Mutating a minibinder against ferredoxin

The target was ferredoxin, with this sequence: MTSTTSRRTARAASRIPSRTTPGTPPDPFPDGASPQELFRFLEDRFTCAQACTECARACALRASFAGPDGPEGQELVRRKGIMCAEVCDATCRVLSEQARQDEETLRIQLEWCRTVCLECAHVFDDHPGAENSAKACRECAQACADFMATLV

The starting design was a 90-residue minibinder: MRRALRVVERLMRKYRGNSMFYRFLRLARQYLEALERDPSRRNVRFLSRQGRRLFRAMREEARRQGDREMLRDVDELEEAFIEVFEELLR

Modelled complex:
């Protein structure tokens, strides 16, 4: 008959510090995760957001140098650069609002972002001067993959 | 910002031999560095939410180790971070 004491202790512990502000959904956070899993989740989420921000900047900048009248390869650079920048920016916004997104929706966005980034990096590989932008795209694609892996 | 950097760097020296807590402290420093590079409202809001998750994880680690001084150190670090967020959102 010690369950009453355990319940009181558990209830007291659960009453200590709600981090949730009224009207704000609770932040998703893996329950029961090991310290290593928690660190990986926090690190990979942060790295993904930073990588998407840099990739969006780099792709938008690179697309701005591609002339609308240039060869088809330059038009492809512009079109893919714009698309990648927009998808990465949207991914950053989704990551900022993750507390309001379910895990499956987030995985879908990350998969799309990764795919677009890899396609854009491939296009940039064929263009002199786009090496840093291609690197940013590949790092973003990898960061998306790494963060997706922490969701399962 | 300078206070938060001083606190996190002091704690990194203090806990250098504590593998997991040290890793969480390194991540905290990376958040401050990211805020220096991009103090936009979107980034501040994102890192504020990330910070709440990070400090929760650090407290869980401190409790797992049974270290009350570590818990007080997390409170000090969080207070310093809150000052940064408030300053940048002003």
């Amino acid at each position: 008959m010690t369950s009453t004491t355990s319940r009181r202790t558990a209830r007291a512990a659960s009453r200590i510090p709600s981090r949730t502000t009224p009207g704000t959904p609770p932040d998703p956070f893996p329950d029961g995760a090991s310290p290593q899993e928690l660190f990986r989740f926090l690190e990979d989420r942060f790295t993904c957001a930073q990588a998407c921000t840099e990739c969006a900047r780099a792709c938008a900048l690179r697309a701005s140098f591609a002339g609308p009248d240039g060869p088809e390869g330059q038009e492809l650079v512009r079109r893919k650069g714009i698309m990648c920048a927009e998808v990465c920016d949207a991914t950053c916004r989704v990551l900022s609002e993750q507390a309001r997104q379910d895990e499956e929706t987030l995985r879908i966005q990350l998969e799309w972002c990764r795919t677009v980034c890899l396609e854009c990096a491939h296009v940039f590989d064929d263009h002199p001067g786009a090496e840093n932008s291609a690197k940013a795209c590949r790092e973003c694609a990898q960061a998306c993959a790494d963060f997706m892996a922490t969701l399962v | 910002m300078r206070r938060a950097l001083r606190v996190v760097e002091r704690l990194m020296r203090k806990y250098r031999g504590n593998s997991m807590f040290y890793r969480f402290l390194r991540l905290a420093r990376q958040y401050l560095e990211a805020l220096e590079r991009d103090p936009s409202r979107r980034n501040v809001r994102f890192l504020s939410r990330q910070g709440r998750r990070l400090f929760r994880a650090m407290r869980e680690e401190a409790r797992r180790q049974g270290d009350r001084e570590m818990l007080r150190d997390v409170d000090e670090l969080e207070e310093a971070f809150i000052e940064v967020f408030e300053e940048l959102l002003r």

All structures and binding outcomes here came from computation, and none was measured.

The first step mutated binder Leu27 to Asn, which made the predicted interaction far weaker than that of the baseline, the best design so far. Leu27, in the binder's second helix, had rested against the target's Phe39, Leu42 and Glu43. The variant could not be placed reliably on the target, so its contacts were unknown. A small polar amide was probably a poor substitute for leucine on this largely hydrophobic patch.

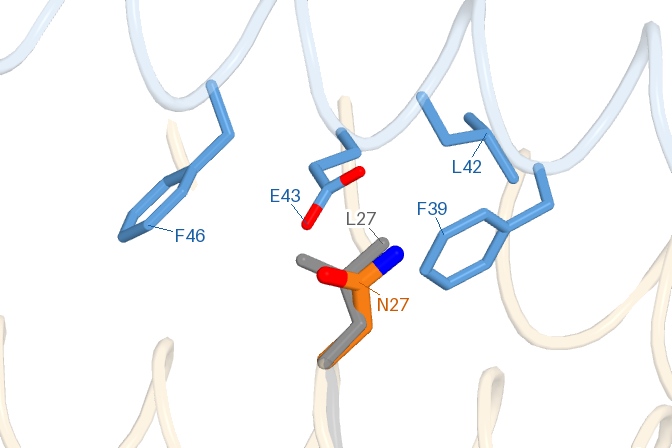
Leu27 to Asn, overlaid on the earlier design's pose near target Phe39, Leu42, Glu43 and Phe46, with the old side chain gray, the new one orange and target residues blue. Here and below, any dashes link polar atoms that lie close in one sampled model; some don't hold up in repeat predictions, and the text doesn't count them.

Next, binder Arg49 to His was compared with the baseline, and its predicted binding was judged better. From the third helix, the arginine had made a salt bridge with target Glu97 and a hydrogen bond to the backbone of Ser96. Histidine gave up both and lay against target Gln98. The contacts did not readily explain the gain, although exposed salt bridges often contribute little because water competes for the charges. His49 entered the baseline.

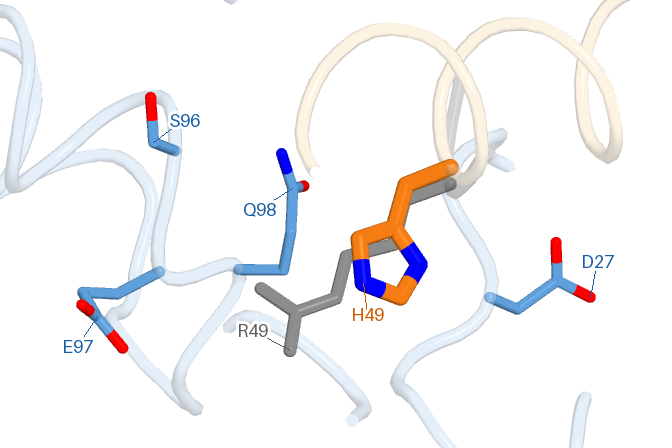
Arg49 to His, with target Asp27, Ser96, Glu97 and Gln98.

With Arg53 to Trp, also in the third helix, the binder appeared in the model to bind more tightly. Arg53 had touched target Pro28 and Leu42 while sitting close to the like charge of target Arg45. Tryptophan kept those neighbors and also reached target Pro25, Phe29 and Phe41. Its broad ring probably suited the proline and aromatic surfaces, and losing the charge would have relieved repulsion. Trp53 was carried forward alongside His49.

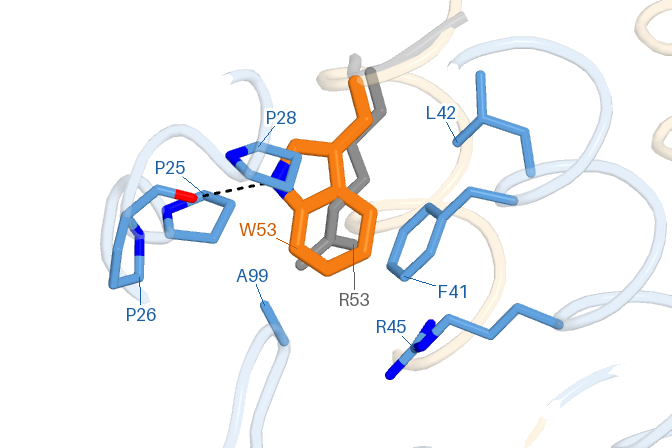
Arg53 to Trp, with target Pro25, Pro26, Pro28, Phe41, Leu42, Arg45 and Ala99.

The Ser48 to Ile form of the binder was predicted to grip about as tightly as the baseline. The pose shifted, but neither residue made a lasting target contact from this third-helix position, so the added hydrophobic bulk apparently found no partner. Ser48 stayed.

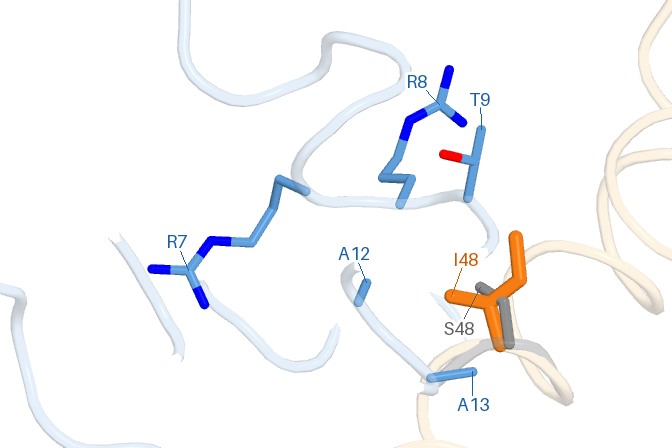
Ser48 to Ile, with the old binder overlaid on the new pose and target Arg7, Arg8, Thr9, Ala12 and Ala13 drawn.

Had binder Gln30 to His been adopted, the target would have been held about equally tightly, according to the prediction. Both side chains leaned on target Phe46 from the second helix, and the ring seemed to offer nothing beyond the amide. The baseline kept Gln30.

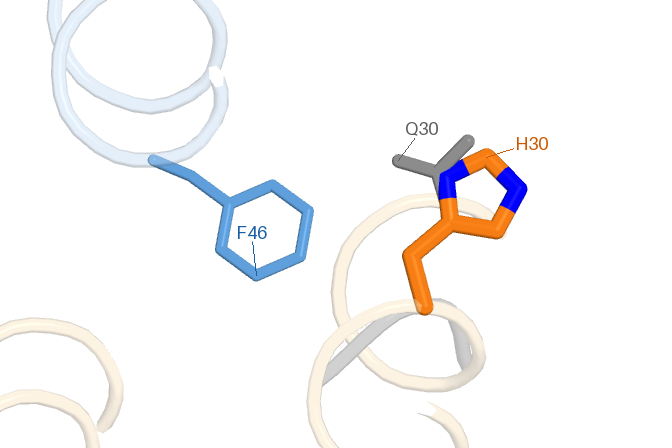
Gln30 to His, with target Phe46.

Relative to the baseline, binder Arg52 to Ser left the predicted interaction neither clearly stronger nor weaker. This third-helix arginine had only grazed Thr24 and Pro25 in a target loop, and serine made no consistent contact. So light a touch was probably worth little. The mutation was not kept.

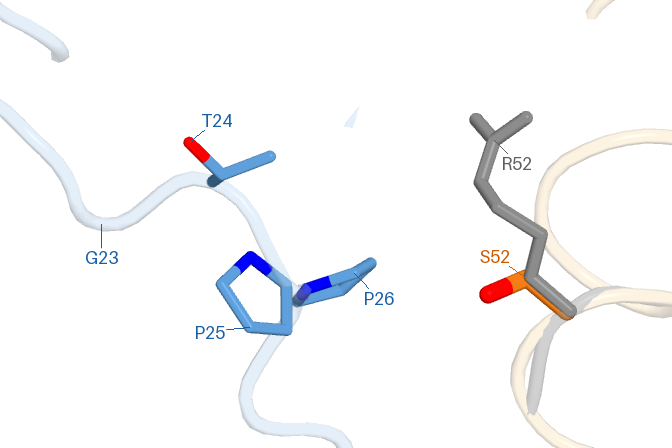
Arg52 to Ser, with target Gly23, Thr24, Pro25 and Pro26.

The next step took binder Glu86 to Arg, and its computed binding was judged equivalent to the baseline's. Position 86, in the fourth helix, lay away from the target with either charge. Elsewhere, binder Arg45 came to touch target Ser96, without evident benefit. Glu86 remained.

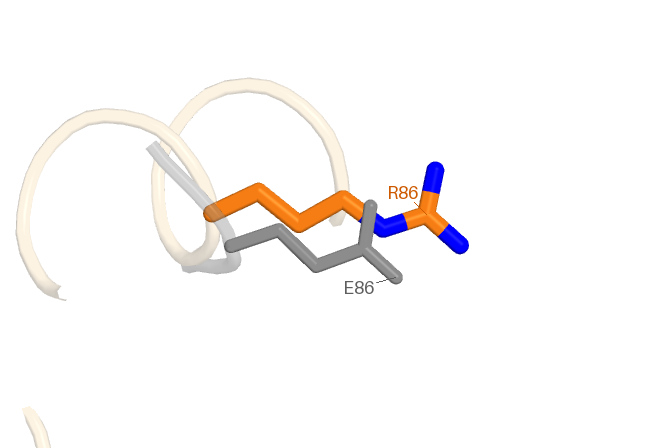
Glu86 to Arg, with no target residue near enough to draw.

With Leu47 to Lys, the binder appeared to bind far less tightly in the model. Leu47, in the third helix, had pressed against target Phe46. Lysine kept that contact and added a hydrogen bond to target Gln50, while its neighbors rearranged. Binder Leu27 reached target Phe46, binder Arg42 left target Cys92 and Ser96, and the binder's own Phe46 traded target Arg45 for Cys92 and Arg93. The likely cost was a charge placed in a hydrophobic contact, which the new hydrogen bond could not repay. Leu47 was retained.

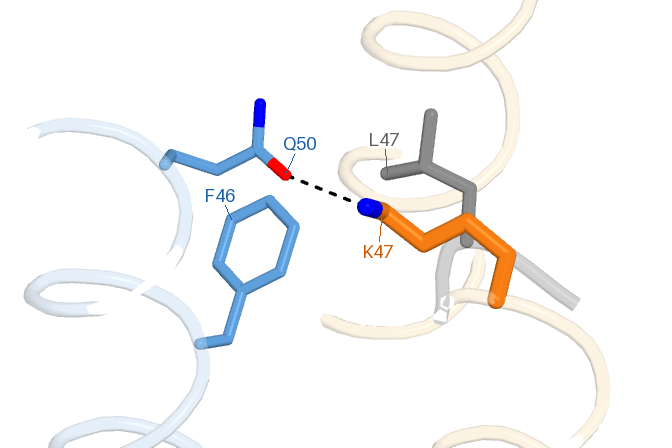
Leu47 to Lys, with target Phe46 and Gln50.

The Leu27 to Tyr form of the binder had a much weaker predicted grip than the baseline. Leucine's fit against target Phe39, Leu42 and Glu43 gave way to a complex too uncertain to interpret. Since both the small asparagine and the bulky tyrosine fared badly, the site seemed to need a nonpolar side chain of about leucine's size and shape. Leu27 stayed.

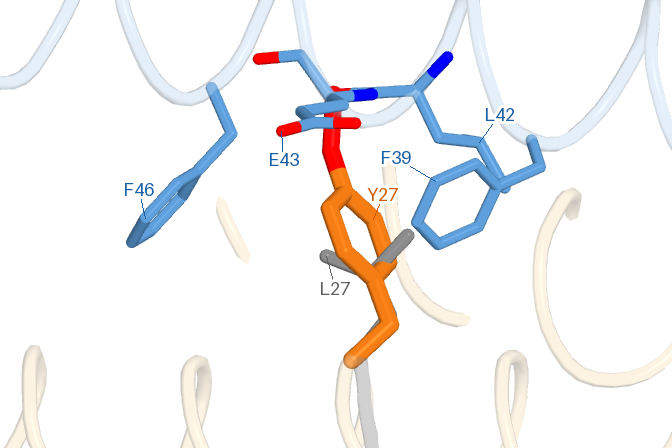
Leu27 to Tyr, with target Phe39, Leu42, Glu43 and Phe46.

Adopting binder Arg56 to Gln would have left the modelled hold on the target about the same. From the third helix, arginine had only brushed Asp27 in the target's loop, whereas glutamine formed a hydrogen bond with it. A bond at the rim may simply have replaced bonds to water. The baseline was unchanged.

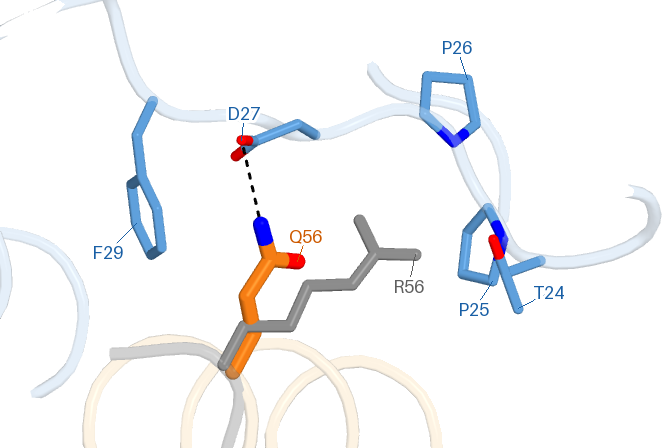
Arg56 to Gln, with target Thr24, Pro25, Pro26, Asp27 and Phe29.

Against the baseline, binder Arg23 to His made the predicted interaction no stronger or weaker to speak of. Both residues lay on target Phe39 from the second helix, but the pose moved. Binder Phe24 gained target Pro35 and Leu42, while binder Leu27 lost Glu43. Binder Arg42 moved away from target Arg93 and Ser96 and touched Thr53. These changes may have offset one another, and Arg23 was kept.

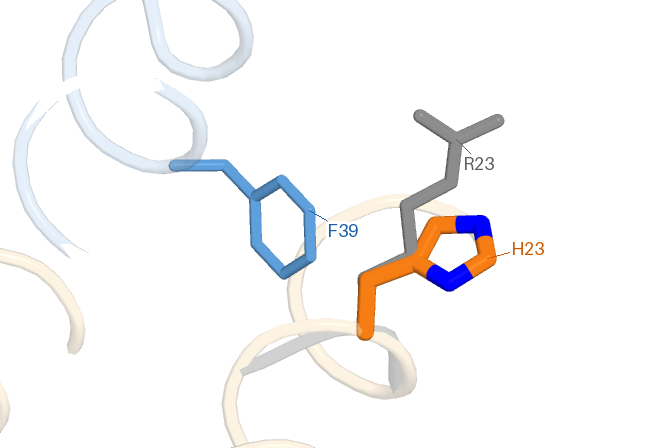
Arg23 to His, with the old binder overlaid on the new pose and target Phe39 drawn.

Binder Arg23 to Lys was then compared with the baseline, and its predicted binding was judged comparable. Lysine also rested on target Phe39. Taken with the histidine result, this suggested that the contact did not depend on arginine's guanidinium group. The mutation was set aside.

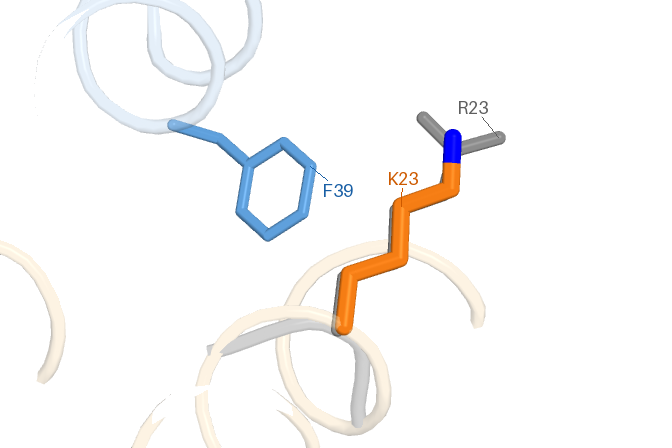
Arg23 to Lys, with target Phe39.

With Leu89 to Arg, the binder appeared in the prediction to bind just about as tightly. Neither side chain engaged the target from this fourth-helix position, which probably explained why a charge was tolerated here when it had been costly at position 47. Leu89 remained.

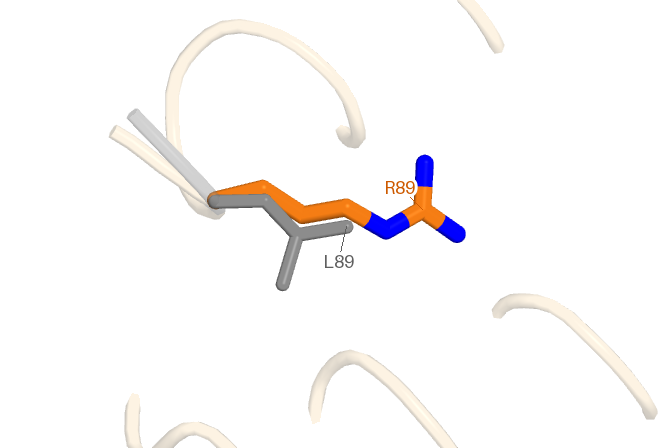
Leu89 to Arg, with no target residue near enough to draw.

The Arg52 to Gly form of the binder was computed to grip much as the baseline did. The faint contact with target Thr24 and Pro25 disappeared, and binder Arg45 gained a hydrogen bond to the backbone of target Ser96. As with serine, the result implied that side chain 52 contributed little. Glycine, which tends to destabilize helices, was not adopted.

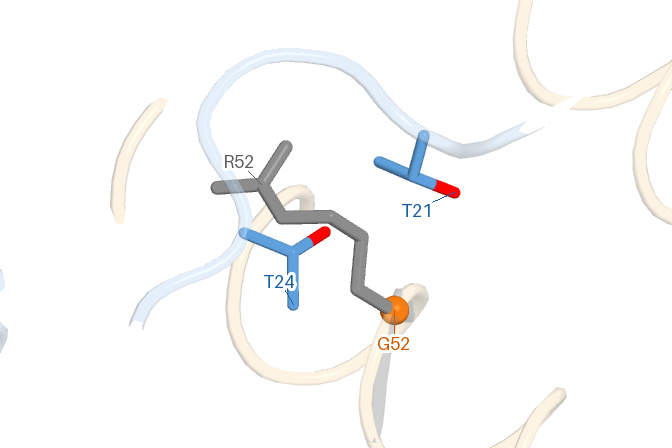
Arg52 to Gly, with the old binder overlaid on the new pose and target Thr21 and Thr24 drawn.

Had binder Gln50 to Ser been taken up, the target was expected to be held about as firmly as before. From the third helix, glutamine had lain along target Arg45 and hydrogen-bonded to both it and the backbone of Leu42. Serine kept only the bond to Arg45. Meanwhile binder Leu27 reached target Phe46, binder Glu61 reached Pro35, and binder Arg42 lost Ser96. The retained bond may have sufficed, or the new contacts may have compensated. Gln50 stayed.

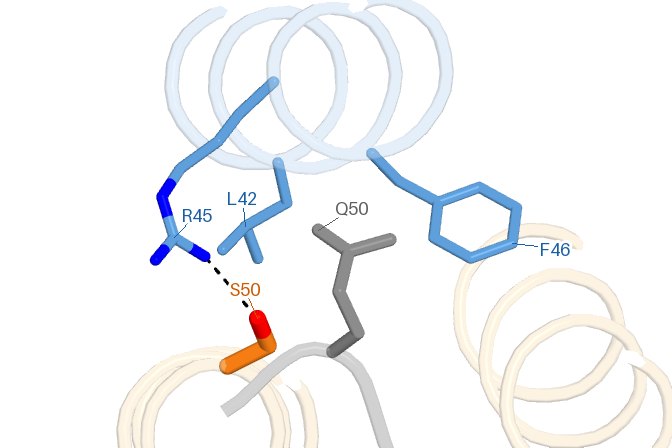
Gln50 to Ser, with target Leu42, Arg45 and Phe46.

Relative to the baseline, binder Arg56 to His left the predicted interaction essentially unchanged. Like glutamine, histidine replaced a glancing contact with target Asp27 by a hydrogen bond, again suggesting that a bond there added little. Arg56 was retained.

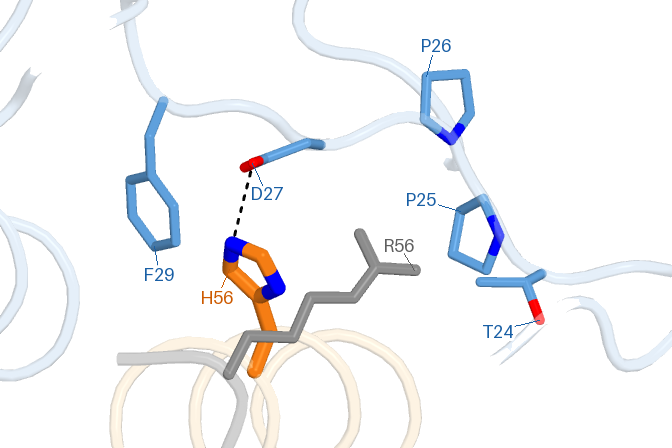
Arg56 to His, with target Thr24, Pro25, Pro26, Asp27 and Phe29.

The best design overall carried Arg49 to His and Arg53 to Trp. It was predicted to bind better than the starting design, and its interface was modelled with confidence.

Its sequence was: MRRALRVVERLMRKYRGNSMFYRFLRLARQYLEALERDPSRRNVRFLSHQGRWLFRAMREEARRQGDREMLRDVDELEEAFIEVFEELLR

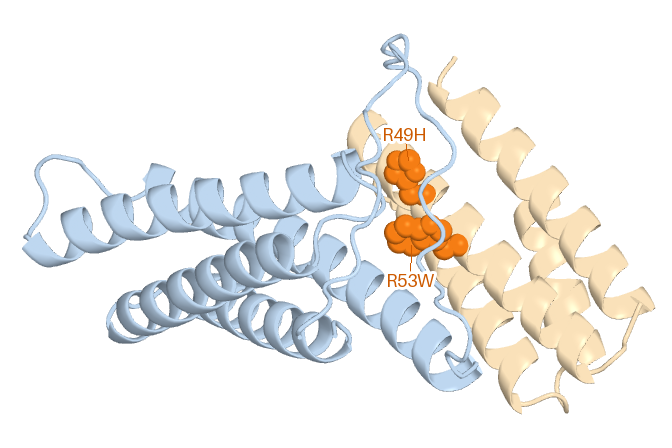
The final complex, with the target pale blue, the binder pale orange and the side chains that differ from the start as orange spheres.

The predictions favored a mainly hydrophobic interface, with the binder's second and third helices covering target Phe39, Leu42 and Phe46. Leucine was preferred at binder positions 27 and 47, and tryptophan at 53, where it spanned the target's proline-rich loop, Phe41 and Leu42. Histidine was favored over arginine at 49, although it was not among the final model's main contacts. Binder Met20, Phe24, Tyr31, Ala34, Phe46, Leu54 and Ala57 supplied further packing, and Arg42 formed a salt bridge with target Asp89, but none of these was varied.

Binder positions 23, 30, 50, 52 and 56 accepted the substitutions tried without predicted gain, as did 48, 86 and 89, which lacked lasting target contacts. The predictions argued against a polar or oversized residue at 27, a positive charge at 47 or at 53 beside target Arg45, and counting on an extra hydrogen bond to make up for a poorer hydrophobic fit.